# Design review: a helical minibinder against a DUF5615 domain-containing protein

Target sequence, DUF5615 domain-containing protein: MKVKFLVDECTGKRLSNLLNVAGYDTIFVGDWKPSAPDDEVLDKANIEGRVLITDDKDFGELVFRLEKPSSGVILIRTSTTNSAIRMHLLETLLKSTNVYKKFIVLKDKVFKIRDA

Starting binder, 73 residues: NEKEKAVRKAQILKIVKGIFANAKAVGGMSFQEKHRMLRKEVAGYSPEDRFLARRLFKEERLRVREEERREQQ

Structure prediction before any mutation:
Amino acid sequence: MKVKFLVDECTGKRLSNLLNVAGYDTIFVGDWKPSAPDDEVLDKANIEGRVLITDDKDFGELVFRLEKPSSGVILIRTSTTNSAIRMHLLETLLKSTNVYKKFIVLKDKVFKIRDA
Amino acid sequence: NEKEKAVRKAQILKIVKGIFANAKAVGGMSFQEKHRMLRKEVAGYSPEDRFLARRLFKEERLRVREEERREQQ
Repeated sequence: MKVKFLVDECTGKRLSNLLNVAGYDTIFVGDWKPSAPDDEVLDKANIEGRVLITDDKDFGELVFRLEKPSSGVILIRTSTTNSAIRMHLLETLLKSTNVYKKFIVLKDKVFKIRDA
Repeated sequence: NEKEKAVRKAQILKIVKGIFANAKAVGGMSFQEKHRMLRKEVAGYSPEDRFLARRLFKEERLRVREEERREQQ
């Protein structure tokens, strides 16, 4: 019943590990297919029903414009790259929000849902 | 036009190759660190060129990894 994730390579393996420890079925792109092309990453997320997590603003904007993956996107725009802080913010989001099929921008103390 | 696109692609590729060369010179950098450098270097480029930069970066990483693998043999 927990959300399934795909964590973009640039976002880092440590966050993926934290998500898996917390019981979220999470695949790290760097483990699955290092340097996977963007279209293959989007296909993987869509086919497997995974919410994509990335901290690359340009990849996030591409995904938003393409309305992919259909399963949802979380764009991390925090001021820190500390994975424990990012994990805490993600868990807070997940407690209050269904993240499937939405484009969510996660910031230091708030998040935003972007409409298409 | 195609001449301008080729010049921009060459400029971006030079940035990408420079990042990987710098990473080697300093004794290594993580993928994430190199990628953050790329985002800074191309921040002033158009969205299309930044998407191209992301693609070229991934291609260069594969090329460098294959080169390193070959050198270990």

The site on the target was strongly acidic, with Asp8, Glu9, Asp38, Asp55, Asp56 and Asp58 lying among uncharged residues such as Cys10, Ser35, Phe59 and Leu62. The binder met it with its second helix, through positions 31, 32, 35 and 39, and its third, through positions 50, 51, 54, 58, 61 and 62. All structures and binding outcomes here were computed, not measured. The starting design served as the initial running best.

## 1. K24R and F31D

With K24R and F31D, predicted affinity was far lower than the starting design's. The binder's Lys24, on the first helix, had no lasting target contact, while Phe31 had rested against the target's Glu9 and Cys10. The variant had no reliable bound structure. Trading a ring for a carboxylate beside Glu9 was the likelier cause, though this pair did not separate the changes.

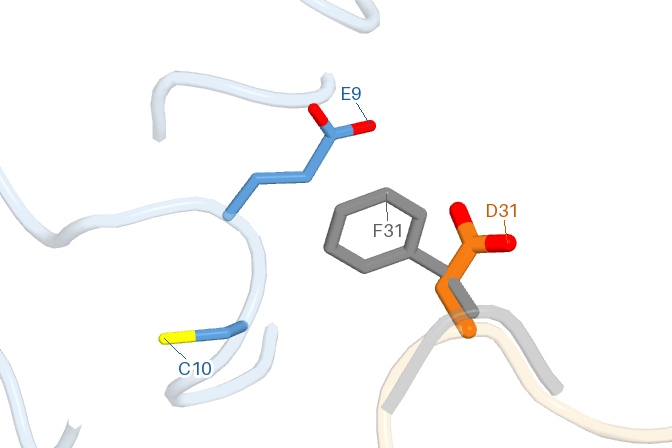
F31D overlaid on the earlier pose near target Glu9 and Cys10, with the old side chain gray, the new one orange and target residues blue. These views use one predicted model apiece and draw its polar contacts as dashes; the text follows the consensus of the predictions, so the two can differ.

## 2. R61L

For R61L, the computed binding verdict was strongly unfavorable. The binder's Arg61 had formed a salt bridge with the target's Glu9 and a hydrogen bond with Ser35. A leucine side chain can make neither, and the variant could not be placed with confidence. A hydrocarbon probably suited this polar spot poorly.

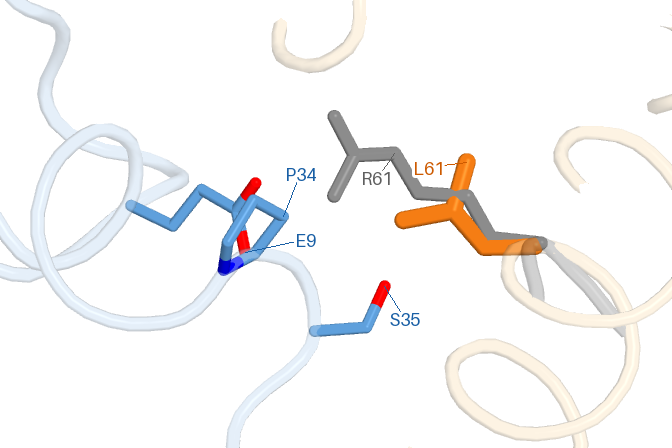
R61L overlaid on the earlier pose, with target Glu9, Pro34 and Ser35.

## 3. K58I and R61E

Carrying K58I and R61E, the binder was predicted to be severely impaired. Its Lys58 had lain against the target's Ser35, hydrogen-bonded to the Ala36 backbone and paired with Asp38, while Arg61 had engaged Glu9 and Ser35. No dependable pose emerged. Replacing positive charges with a hydrocarbon and an acid plausibly clashed with the acidic surface, but neither change could be blamed individually.

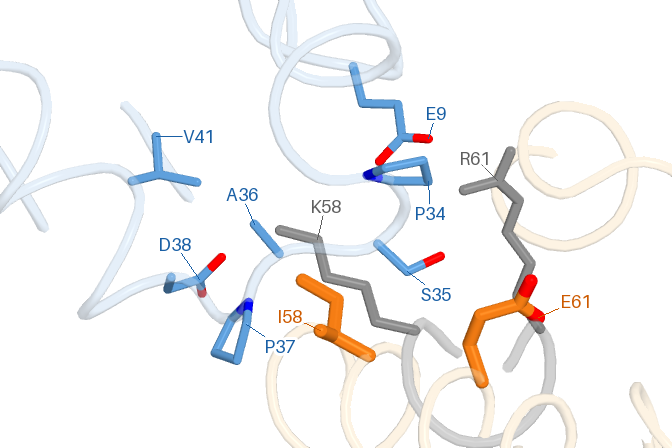
K58I and R61E, with target residues including Glu9, Ser35, Ala36 and Asp38.

## 4. Q32W and R50L

The Q32W and R50L variant was expected to bind much worse. The binder's Gln32 had sat against the target's Cys10 and Gly12, and Arg50 had both leaned on Asp58 and formed a salt bridge with it. The new binding mode was uncertain. The bulky indole may have been hard to accommodate, the lost charge pair may have mattered, or both.

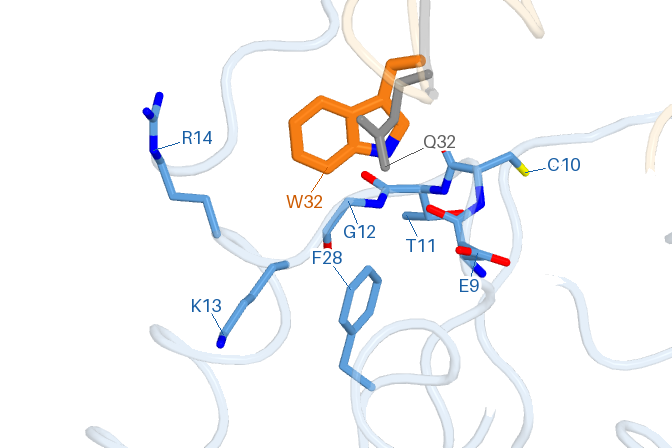
Q32W overlaid on the earlier pose, with target residues including Cys10, Gly12 and Lys13.

## 5. F51E

F51E amounted to a major predicted setback. The binder's Phe51 had covered the target's Asp58 and Leu62, and with glutamate there no convincing complex was obtained. The change likely removed a nonpolar partner for that leucine while bringing negative charge toward the aspartate. The starting design remained the running best.

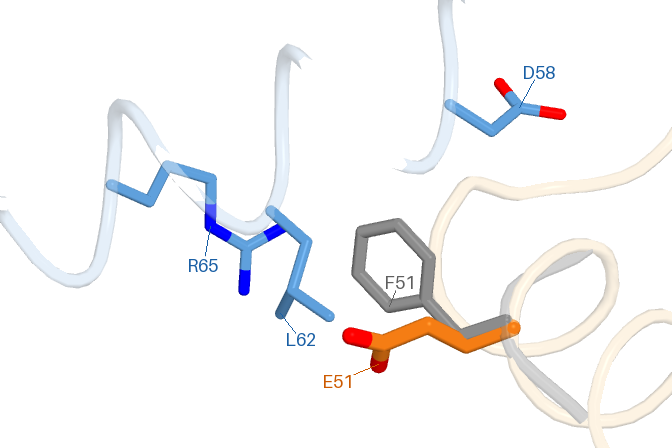
F51E overlaid on the earlier pose, with target Asp58, Leu62 and Arg65.

## 6. F31Y and P47I

With F31Y and P47I, predicted affinity was far higher than that of the running best. The binder's Tyr31 lay against the target's Glu9 and Cys10, as phenylalanine had. On the third helix, Pro47 had only grazed the target's Arg65, whereas Ile47 made fuller contact with that arginine and with Glu61. The binder's Glu48 also gained a salt bridge to the same arginine, while Phe51 lost contact with the target's Asp58.

Isoleucine offers more nonpolar surface than proline and restores a backbone NH, which may have helped, but the gain belonged to the pair. Both changes were carried forward.

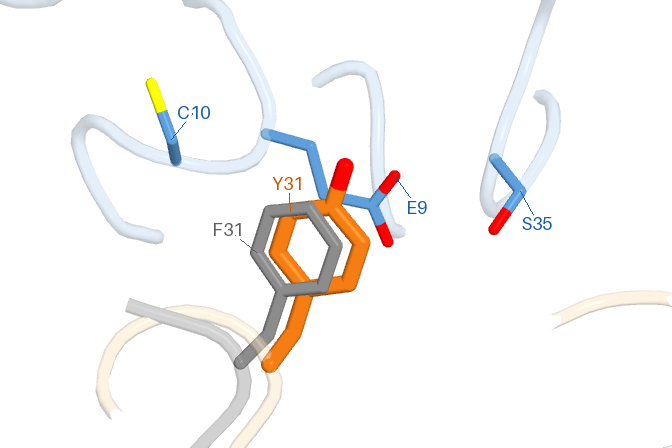
F31Y, with target Glu9, Cys10 and Ser35.

## 7. R39N

The computed verdict on R39N was heavily unfavorable. The binder's Arg39 had hydrogen-bonded to the backbone of the target's Asp55 and rested on Asp56, but Asn39 held no persistent contact. Elsewhere some packing was gained and some lost, and the binder's His35 hydrogen bond to Asp56 and Arg54 salt bridge to Asp8 both disappeared. Asparagine seemed to lack the reach and charge needed at this acidic loop.

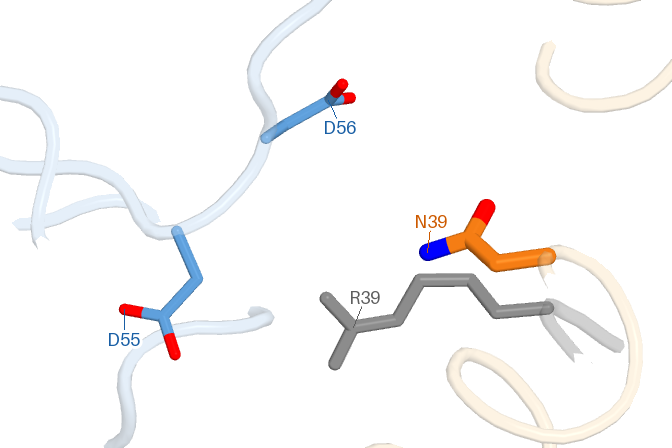
R39N, with target Asp55 and Asp56.

## 8. Y31D and Q32E

Carrying Y31D and Q32E, the binder was modelled as greatly impaired relative to the running best. Its Tyr31 had covered the target's Glu9 and Cys10, while Gln32 had touched Cys10 and hydrogen-bonded to the Glu9 backbone. The variant yielded no trustworthy pose. It lost a ring and gained adjacent acids near Glu9, and this result alone could not show which change did the harm.

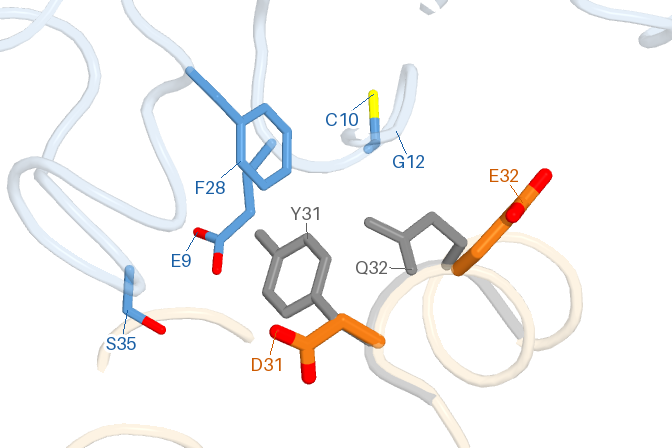
Y31D and Q32E overlaid on the earlier pose, with target residues including Glu9, Cys10 and Gly12.

## 9. Q32E

The variant with Q32E alone was predicted to bind better. The binder's Glu32 gave up glutamine's hydrogen bond to the target's Glu9 backbone, kept Cys10 and reached Gly12. Elsewhere, the binder's Arg39 gained a salt bridge with Asp55 and Phe51 regained Asp58, although His35 lost its hydrogen bond to Asp56 and Arg50 drew near the like-charged target Lys57.

These mixed shifts offered no clear explanation, but the result pointed to Y31D as the liability in the previous variant. Q32E joined the running best.

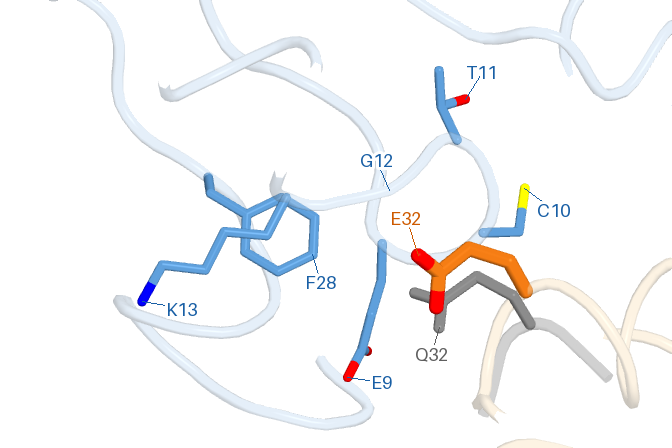
Q32E, with target residues including Glu9, Cys10, Gly12 and Lys13.

## 10. Y31F

Y31F, a return to the original residue, was a predicted setback. Both rings at binder position 31 lay against the target's Glu9 and Cys10, so the contacts did not explain the difference. The comparison nevertheless isolated a benefit from tyrosine's hydroxyl, perhaps because a polar tip suited these surroundings. Tyr31 was retained.

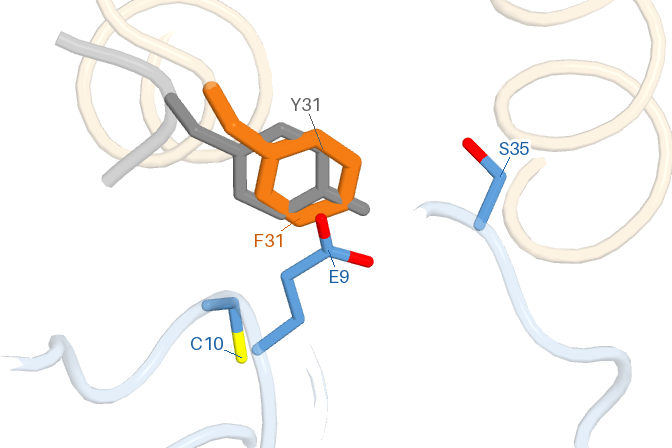
Y31F, with target Glu9, Cys10 and Ser35.

## 11. K58R

With K58R, modelled affinity fell far below that of the running best. The binder's Lys58 had hydrogen-bonded to the target's Ser35 and Ala36 through backbone atoms and formed a salt bridge with Asp38. Arg58 merely lay against Ser35 and Pro37. Charge alone was apparently insufficient, and the broad guanidinium group may not have fitted where lysine's compact amine did.

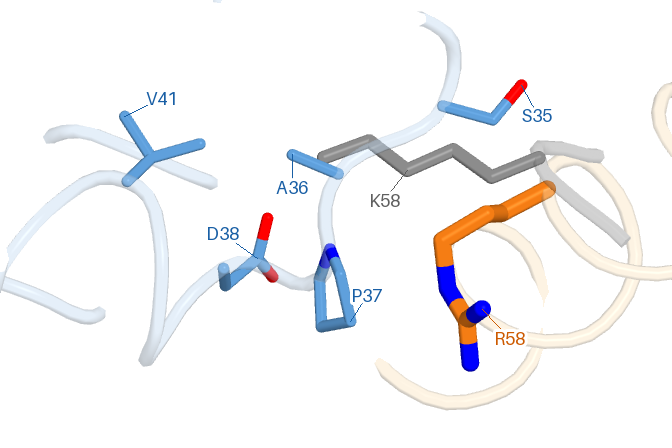
K58R, with target residues including Ser35, Ala36, Pro37 and Asp38.

## 12. R61N

For R61N, the predicted binding verdict was favorable. The binder's Asn61 kept the hydrogen bond to the target's Ser35 while giving up arginine's salt bridge with Glu9. Read alongside R61L, this suggested that the hydrogen bond mattered more than the charge. A shorter side chain may also have paid less for being held in place. R61N was carried forward.

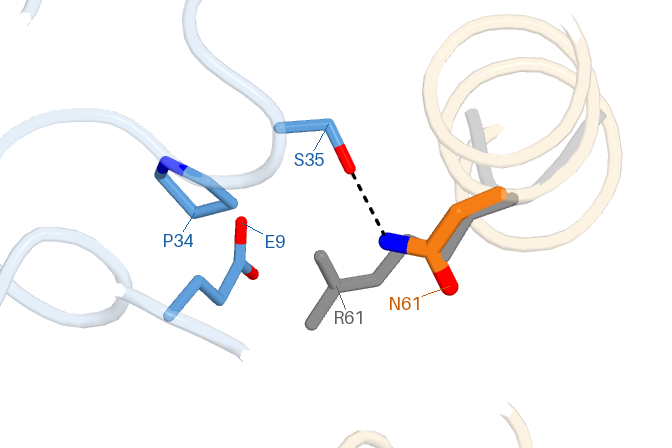
R61N, with target Glu9, Pro34 and Ser35.

## 13. R54W

Carrying R54W, the binder was expected to be badly impaired. Its Arg54 had formed salt bridges with the target's Asp8, Asp38 and Asp56 while lying against Asp38 and Phe59. No credible bound arrangement was found with tryptophan. A large neutral ring presumably left the clustered carboxylates without a countercharge and may have crowded them.

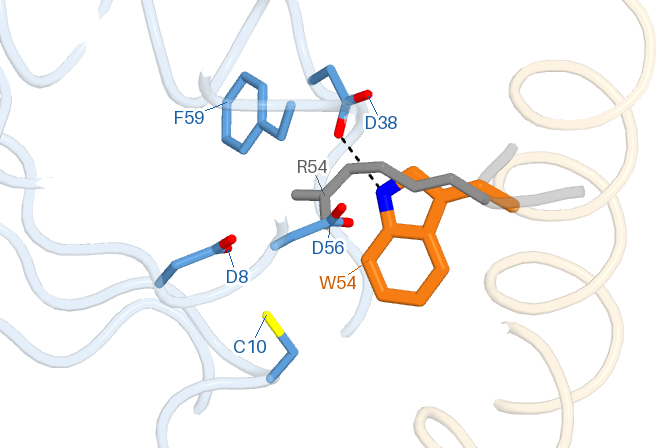
R54W, with target residues including Asp8, Asp38, Asp56 and Phe59.

## 14. K58D

The K58D variant was predicted to bind far worse. The binder's Lys58 had tied together the target's Ser35, Ala36 backbone and Asp38, and without it the pose was unresolved. Aspartate probably repelled Asp38 and could not replace lysine as a hydrogen-bond donor. Together with K58R, this suggested a need for both lysine's charge and its shape.

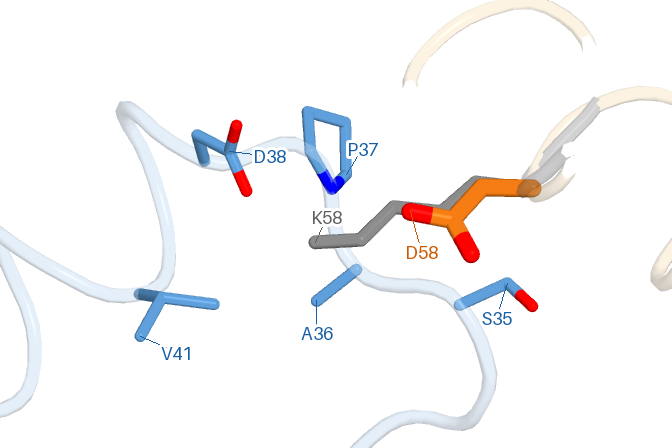
K58D overlaid on the earlier pose, with target residues including Ser35, Ala36 and Asp38.

## 15. Y31D

Y31D on its own came out as a large computed setback. The binder's Asp31 lost the ring's packing against the target's Glu9 and Cys10 and sat close to Glu9's negative charge. The binder's Arg39 gained a salt bridge to Asp56 but lost its packing there and its hydrogen bond to the Asp55 backbone. Lost packing and repulsion plausibly also accounted for the poor showing of the earlier variants with Asp31.

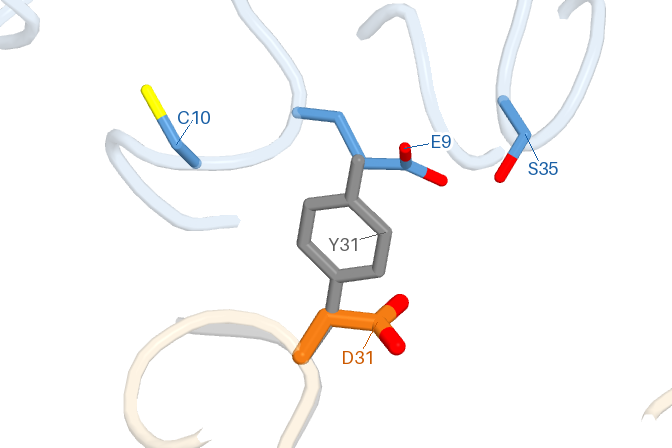
Y31D, with target Glu9, Cys10 and Ser35.

## 16. R65T

With R65T, predicted affinity was about the same as that of the running best. The binder's own Arg65, on the third helix, had rested on the target's Pro34, whereas the shorter threonine made no sustained contact. That contact therefore seemed to contribute little. The change was not kept.

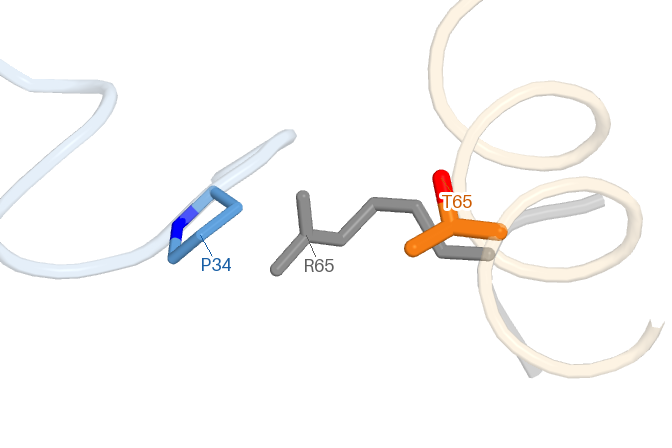
R65T, with target Pro34.

## 17. R65K

The modelled verdict on R65K was neutral. Lysine at binder position 65 preserved the positive charge but only brushed the target's Pro34, where arginine had made firmer contact. As with threonine, loosening this contact appeared to cost little, and the running best stood.

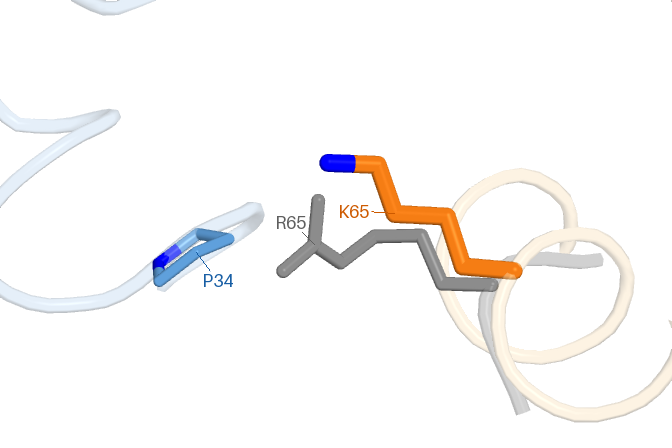
R65K, with target Pro34.

## 18. E32L

Carrying E32L, the binder was predicted to be sharply impaired. In the running best, its Glu32 touched only the target's Gly12, yet the leucine variant had no well-defined pose. So modest a contact did not explain so large a loss. Since glutamine and glutamate had both been accommodated, the position may have favored an unbranched side chain with a polar end.

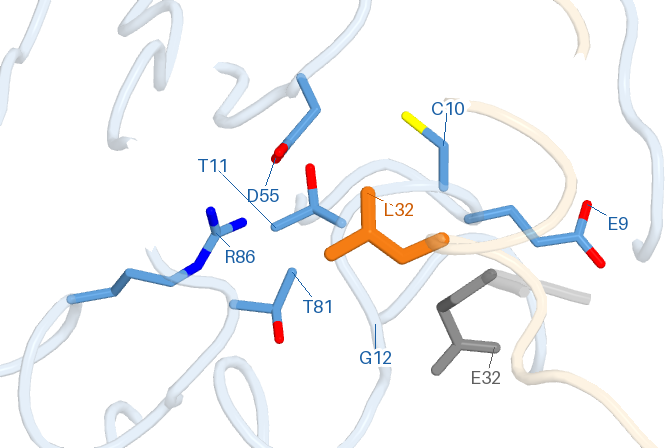
E32L, with target residues including Cys10, Gly12, Asp55 and Thr81.

## The resulting design and what the target wants

The best design overall was variant 12, carrying F31Y, Q32E, P47I and R61N. It had a confidently modelled interface and was predicted to bind far better than the starting design.

Final binder sequence: NEKEKAVRKAQILKIVKGIFANAKAVGGMSYEEKHRMLRKEVAGYSIEDRFLARRLFKEENLRVREEERREQQ

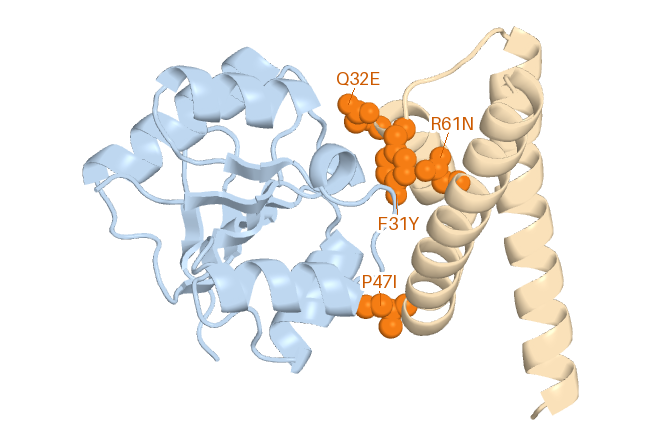
The final complex, with the target pale blue, the binder pale orange and the side chains that differ from the start as orange spheres.

The predictions favored precisely placed positive charges against the target's aspartates: binder Arg54 at the Asp8, Asp38 and Asp56 cluster, Arg39 at Asp55 and Asp56, and lysine specifically at position 58, beside Asp38 and the Ala36 backbone. Binder Arg50 also paired with Asp58, but was never changed alone.

Around those charges, the models preferred aromatic rings at binder positions 31 and 51, with tyrosine over the target's Glu9 and Cys10 and phenylalanine over its Asp58 and Leu62. They favored polar side chains at 32 and 61, best of all glutamate by Gly12 and asparagine hydrogen-bonded to Ser35. Binder Ile47 sat against the target's Glu61, though its separate contribution was unknown, and binder position 65 tolerated both substitutions tried.

The predictions argued against acids at binder positions 31, 51 and 58, leucine at 32 or 61, asparagine at 39, tryptophan at 54 and even the conservative swap to arginine at 58. Acidic as this target was, the modelled preference depended on each side chain's reach, shape and hydrogen bonding as well as its charge.